Side-chain variants of a minibinder against a DUF386 protein

A surface that mixes charged and nonpolar groups poses a problem of compensation. Burying nonpolar side chains is favorable, but each polar group that loses its water needs a new partner. The target here, a DUF386-containing protein from Pseudovibrio, presented such a surface, built mainly from strands and loops.

Target sequence: MLSANLDHLEIIPFISTELKQLLKDAKEFLSEDREAGRYDLDGDKVFAMVVDAQTQPIEERRPEFHADYADIQVLLEGTEVLGYGHMPAGAITEDKMADKDVAFTAEIASEKTVLMAPRDFAVFFPGELHRPLVAPDGKGAPVRKAIFKVHRSVLEPS

Starting binder, 92 residues: MEAVEADIRAFLAEHRGQPLERLLELWNEHSDDFYRRHDDSEEQRFALADREQELNERHKELFRELRKKFGRLRGGNAAIIAVAAREDAQAQ

Co-folded model of the target and the binder:
């Protein structure tokens, strides 16, 4: 997990060449005011989803993780808390990994949070548990966000 | 996705005759219930975003006009609502 702001990438200069380029590409993509929708950036290996969503109380949000794609989640409008953890997933409550690249759990061991402001981003690598769209004050509110999905082969060339 | 579009059509039928600006305001006020009914999963959010991009591509002139009037459309499913409302008005 890595979190910073797209307008201040200079404070994280010691990341991989691949991740640095993806963050620069994300910043360039979001230099225009994008309509909600899907945008294919490199076939099915890199794409962005611009979405309007609602935050909800933390108990209404399910932890999730992916196997094949990393997330770069960028908050565009509103405020959002992201829950996350450093431990592997425990018991899986719903498994959609084979056809949707997602599985859900009941909880995140030793869960941590980050408060997102506009143009903050968080990177979640494959296998990292995260709980998106948590309301900062327990009251649901509208947000706009971009989710960049990056296939692991882009980050792990071998 | 069929269930999402069905709910939007029910909303439009309930508010038939309202101008588009008013429909978008009403939808924004009530979109929380919509997300609760449709399991706010990543899969569902991506399917809706994909549908909205499709409509923006097919109706470029409409969305150019709407952007001049309202700026960027705000609120979940705004593109789906805008196209459905225009189609209802034309089919009347």
């Amino acid at each position: 997990m890595l979190s910073a702001n797209l307008d201040h990438l200079e404070i994280i200069p010691f990341i991989s060449t691949e991740l640095k380029q993806l963050l620069k590409d994300a910043k360039e993509f979001l230099s225009e005011d994008r309509e909600a929708g899907r945008y294919d950036l490199d076939g099915d290996k890199v794409f962005a989803m611009v979405v309007d969503a609602q935050t909800q109380p933390i108990e209404e949000r399910r932890p999730e993780f992916h196997a094949d794609y990393a997330d770069i989640q960028v908050l565009l409008e509103g405020t959002e808390v992201l829950g996350y953890g450093h431990m592997p997933a425990g018991a899986i409550t719903e498994d959609k990994m084979a056809d949707k690249d997602v599985a859900f759990t009941a909880e995140i061991a030793s869960e941590k949070t980050v408060l997102m402001a506009p143009r903050d981003f968080a990177v979640f690598f494959p296998g990292e548990l995260h709980r998106p769209l948590v309301a900062p004050d327990g009251k649901g509110a509208p947000v706009r966000k971009a989710i960049f999905k990056v296939h692991r082969s882009v980050l792990e060339p071998s | 996705m069929e269930a999402v579009e069905a709910d939007i059509r029910a909303f439009l039928a309930e508010h038939r005759g309202q101008p588009l600006e008013r429909l978008l305001e009403l939808w924004n006020e009530h979109s929380d219930d919509f997300y609760r009914r449709h399991d706010d999963s990543e899969e569902q959010r991506f399917a809706l975003a994909d549908r909205e991009q499709e409509l923006n591509e097919r109706h470029k002139e409409l969305f150019r006009e709407l952007r001049k009037k309202f700026g960027r459309l705000r609120g979940g499913n705004a593109a789906i609502i805008a196209v459905a409302a225009r189609e209802d008005a034309q089919a009347q």

None of these binders was made or assayed, and all structures and binding effects were computed. Each variant was built from the running best, initially the starting binder, and compared with it.

1. The first mutation was R to S at position 36, in binder helix 2. The starting binder had no reliable placement on the target, so the arginine's partners were unknown. The variant underperformed in silico and was dropped. It too lacked a dependable pose, leaving no contacts to explain the result.

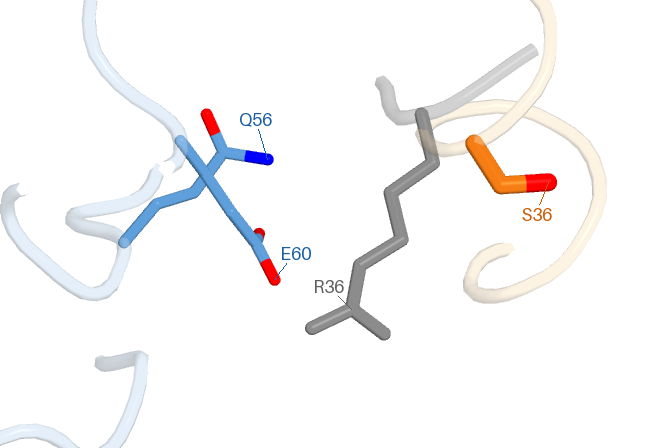
R to S at binder position 36, with the old side chain in gray, the new one in orange, and target Q56 and E60 in blue. In every panel, a dashed line is a polar contact in that particular model; the text counts only contacts that most of the models share.

2. In helix 3, F to E at position 46 exchanged an aromatic ring, its contacts unassigned, for a carboxylate. The variant was predicted to bind more weakly and was set aside. Its placement remained uncertain, so a cost from losing nonpolar surface was only a conjecture.

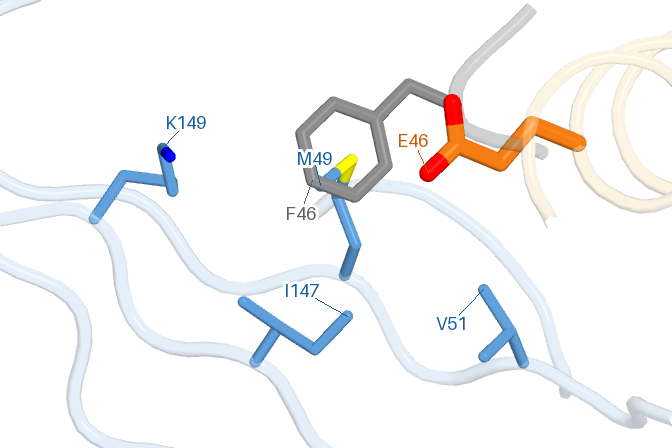
F to E at binder position 46, with target M49, V51, I147 and K149.

3. R to H at position 67 replaced a helix 4 arginine, with no established partner, by a shorter and mostly neutral side chain. By the model, this variant was less likely to bind, and the arginine stayed. No trustworthy pose emerged to show why.

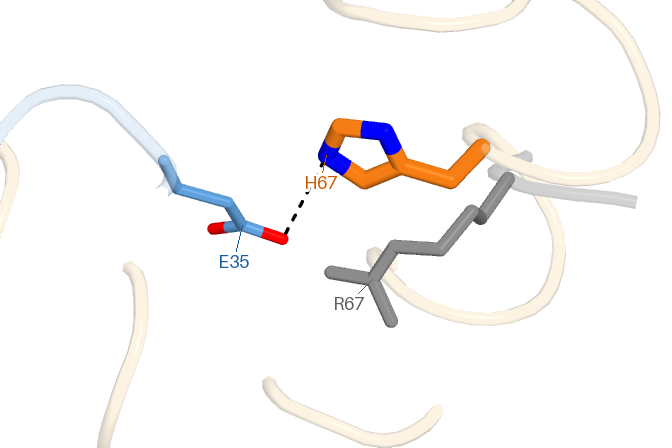
R to H at binder position 67, with target E35.

4. F to V at position 46 put a small, branched hydrocarbon in place of the ring, whose contacts were undetermined. The mutation was predicted to diminish binding and was discarded. The pose was again unresolved, although the glutamate and valine results together suggested that nonpolar character alone was insufficient here.

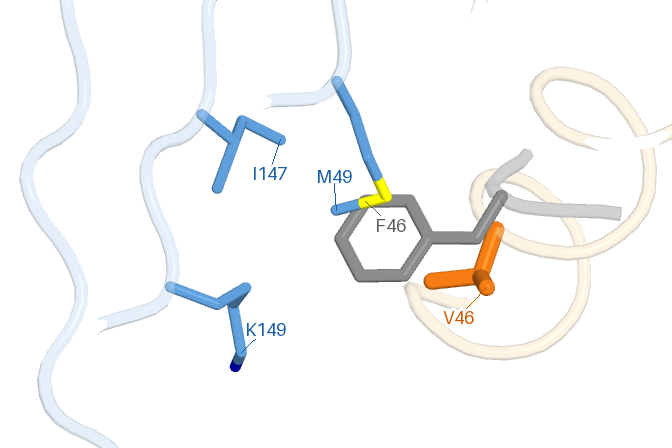
F to V at binder position 46, with target M49, I147 and K149.

5. E to L at position 42 removed a negative charge, with no known partner, from helix 3. Weaker binding was predicted, so the glutamate remained. With neither complex well defined, the cause could not be traced.

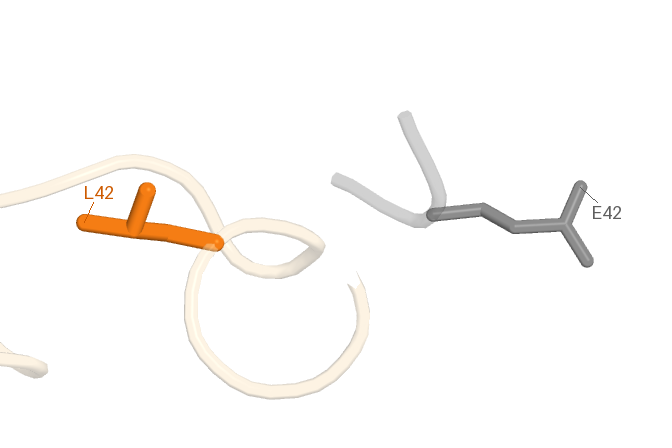
E to L at binder position 42, with the old binder laid onto the new pose.

6. N to D at position 77 turned a loop amide, whose contacts were unknown, into an acid of similar shape. The variant underperformed in silico and was not kept. Its uncertain placement offered no explanation.

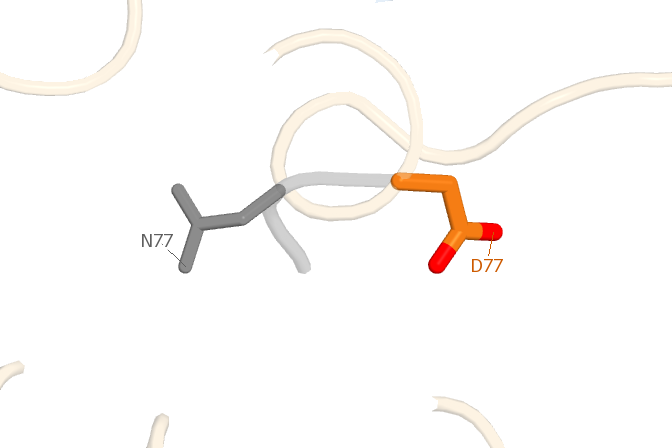
N to D at binder position 77.

7. R to H at position 72 shortened a loop side chain that had no assignable partners. This was predicted to destabilize the complex, and the arginine was retained. Lost charge or reach may have mattered, but there was no reliable structure against which to check either idea.

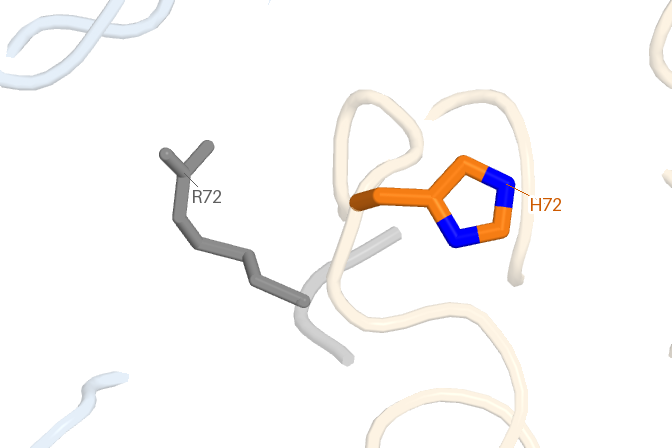
R to H at binder position 72, with the old binder laid onto the new pose.

8. D to Q at position 39, in the loop between helices 2 and 3, replaced an acid of unknown contacts with a longer, neutral amide. The variant was predicted to bind far more tightly and became the running best. It adopted a well-defined pose, with binder Q39 hydrogen-bonded to target Q56 and to the backbone of target Q54. Glutamine reaches farther than aspartate and can donate hydrogen bonds as well as accept them, which probably suited this polar patch.

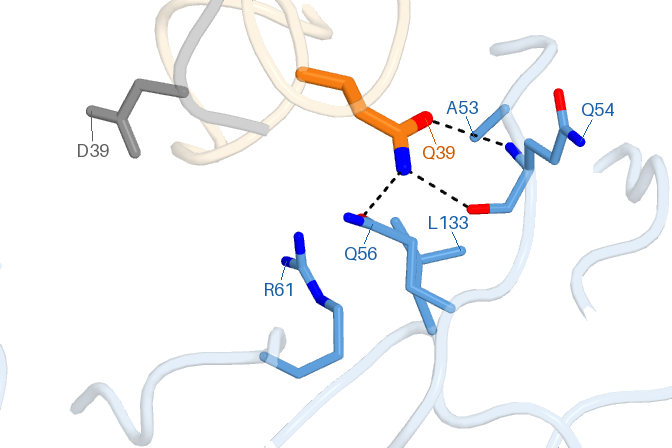
D to Q at binder position 39, with target Q54, Q56 and R61, and the old binder laid onto the new pose.

9. D to E at position 50 lengthened a helix 3 acid that only grazed target R38 and M49. The mutation was predicted to boost binding and was carried forward. The glutamate rested against target R38, binder D40 gained a salt bridge to target R61, and binder E52 no longer lay close to the like charge of target D52. Binder Q39, however, lost its hydrogen bonds. The benefit may have come from these shifts in charge pairing as much as from the added reach.

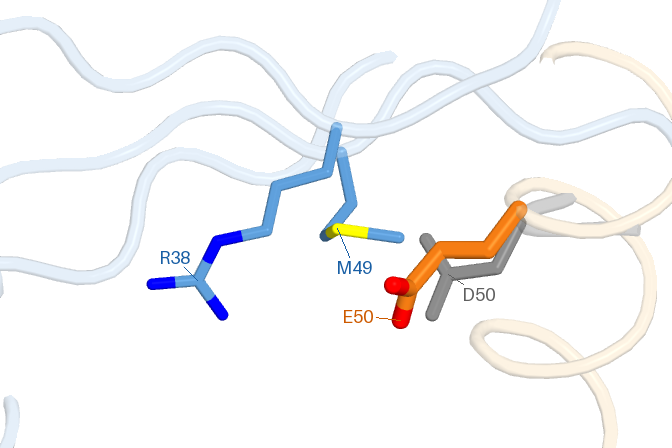
D to E at binder position 50, with target R38 and M49.

10. A to Q at position 49 enlarged a helix 3 residue that sat against target V51. By the model, the variant was far less likely to bind, and it was dropped. The binder could no longer be placed reliably. The helix probably approached the target strand too closely here to admit a long, polar side chain.

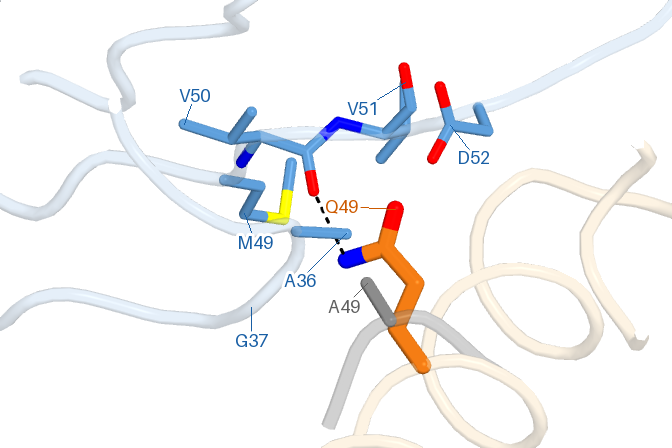
A to Q at binder position 49, with target A36, M49 and V51.

11. E to L at position 52 made a helix 3 residue that touched target A36 nonpolar. The variant underperformed in silico and was set aside. Leucine kept that contact, binder Q39 regained its hydrogen bond to the target Q54 backbone, and binder R45 and R72 formed salt bridges with target E64 and E35, respectively. Binder R74 lost its bridge to target E77. These mostly favorable-looking changes did not account for the decline.

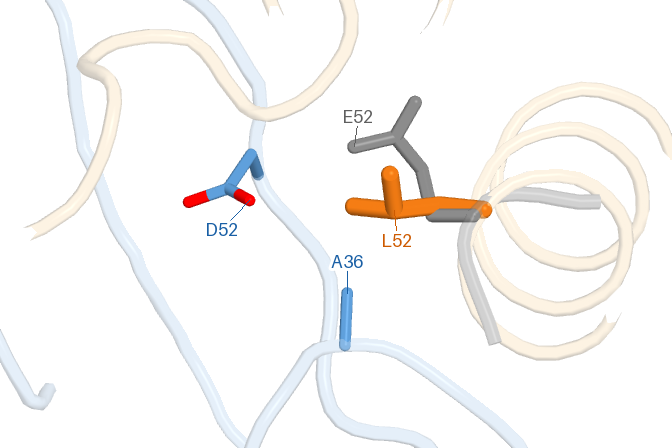
E to L at binder position 52, with target A36 and D52.

12. Y to A at position 35 removed a helix 2 ring that lay against target Q54. Much weaker binding was predicted, and the tyrosine stayed. The variant had no dependable pose, suggesting that the broad ring helped seat the binder in a way that a methyl group could not.

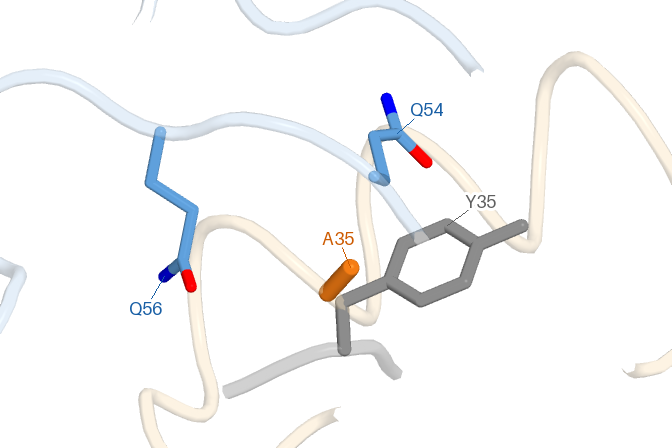
Y to A at binder position 35, with target Q54 and Q56, and the variant laid onto the earlier pose.

13. F to W at position 46 enlarged a ring that, in the running best, nestled among target M49, V51, I147 and K149. The mutation was predicted to destabilize the complex greatly and was rejected. Tryptophan touched target F47, M49 and K149 but gave up V51 and I147, and binder D40 lost its salt bridge to target R61. Together with the glutamate and valine variants, this implied a nonpolar patch matched to the size and shape of phenylalanine.

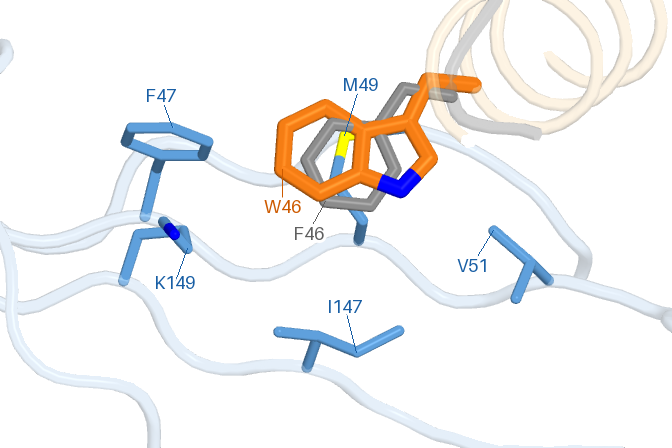
F to W at binder position 46, with target F47, M49, V51, I147 and K149.

14. D to P at position 40 altered a loop residue that formed salt bridges with target R61 and R62 and a backbone hydrogen bond to R61. The variant underperformed severely in silico and was discarded. Proline made no lasting contact with the target. Nearby packing rearranged, with binder R45 shifting from target L133 to A53 and binder A49 from target V51 to A36, while binder R36 lost its bridge to target E60. Both the missing charge and the constrained backbone probably contributed.

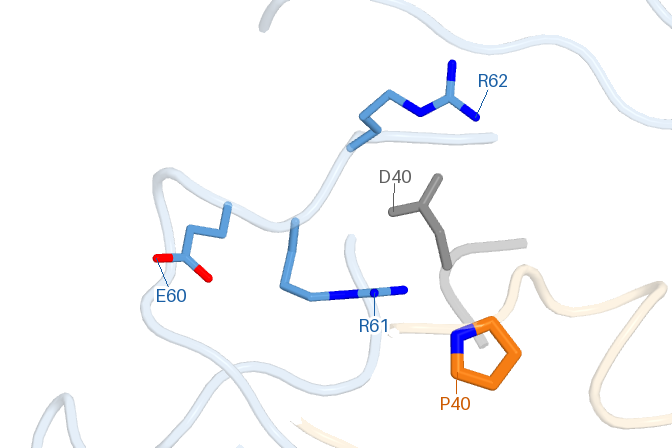
D to P at binder position 40, with target E60, R61 and R62.

15. Q to W at position 53 replaced a helix 3 amide that lay over target G37 and hydrogen-bonded to the backbone of target R38. This was predicted to diminish binding sharply, so the glutamine remained. Tryptophan still touched target G37, but the hydrogen bond disappeared, as did the bridge from binder D40 to target R61. Added bulk apparently could not substitute for a polar partner to the backbone.

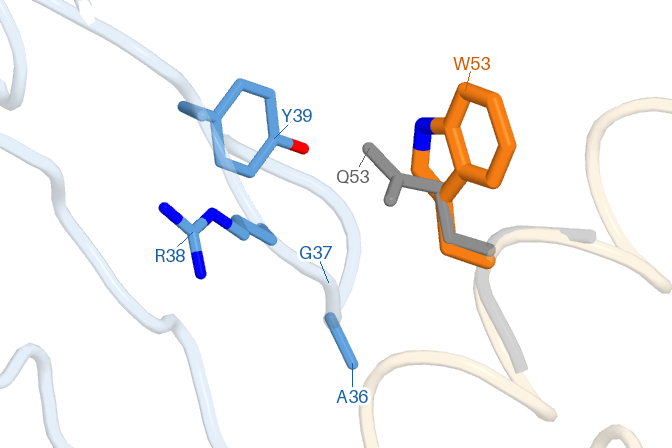
Q to W at binder position 53, with target A36, G37, R38 and Y39.

16. N to R at position 56 lengthened a helix 3 residue that scarcely reached target E35. The variant outperformed the running best in silico and replaced it. Arginine lay against target E35 and hydrogen-bonded to the backbone of target A36. Binder Q39 recovered its hydrogen bonds and binder A49 gained contact with target A36, although binder E52 left A36 and binder D40 lost its bridge to target R61. A long, positive hydrogen-bond donor plausibly suited this acidic target loop.

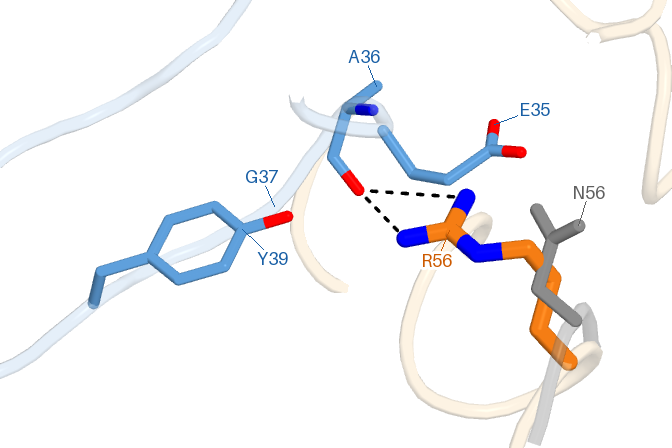
N to R at binder position 56, with target E35, A36, G37 and Y39.

17. E to T at position 50 shortened and neutralized a side chain that by then rested on target R38 and M49. Predicted binding was essentially unchanged, and the glutamate was kept. Threonine only brushed those residues, while binder E42 gained packing against target K149. Either that contact compensated, or close packing at binder position 50 mattered little.

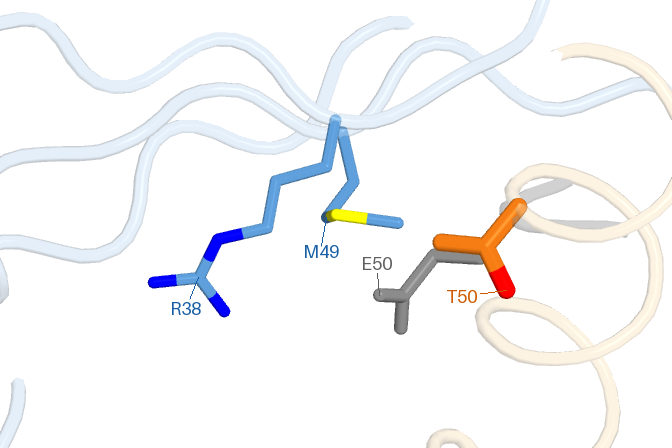
E to T at binder position 50, with target R38 and M49.

The best design overall combined D to Q at position 39, D to E at position 50 and N to R at position 56. It had a confidently modelled interface and was predicted to bind far more tightly than the starting binder.

Final sequence: MEAVEADIRAFLAEHRGQPLERLLELWNEHSDDFYRRHQDSEEQRFALAEREQELRERHKELFRELRKKFGRLRGGNAAIIAVAAREDAQAQ

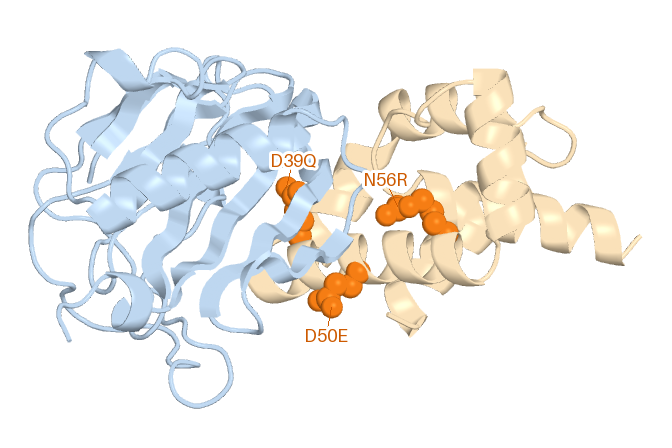
The final complex, with the target in pale blue, the binder in pale orange, and side chains that differ from the start as orange spheres.

The predictions favored a closely fitted nonpolar center on binder helix 3: phenylalanine at position 46 against target M49, V51, I147 and K149, and a small alanine at position 49 against target A36 and V51. Around it, they favored polar side chains long enough to reach the target backbone, namely binder Q39, Q53 and R56, along with the ring of binder Y35 on target Q54. Binder D40 supplied an acid beside target R61 and R62. Binder position 50 was more permissive, since glutamate surpassed aspartate but threonine served about equally well.

Complementary charges completed the modelled interface. Binder R36, R67 and R72 paired with target acids, and binder E42 with target K149, although these positions were varied only before a reliable pose existed. The predictions argued against removing those charges, resizing or charging binder F46, crowding binder position 49, trimming binder Y35, or placing proline at binder position 40. They also disfavored trading the polar side chains at binder positions 52 and 53 for hydrophobic ones.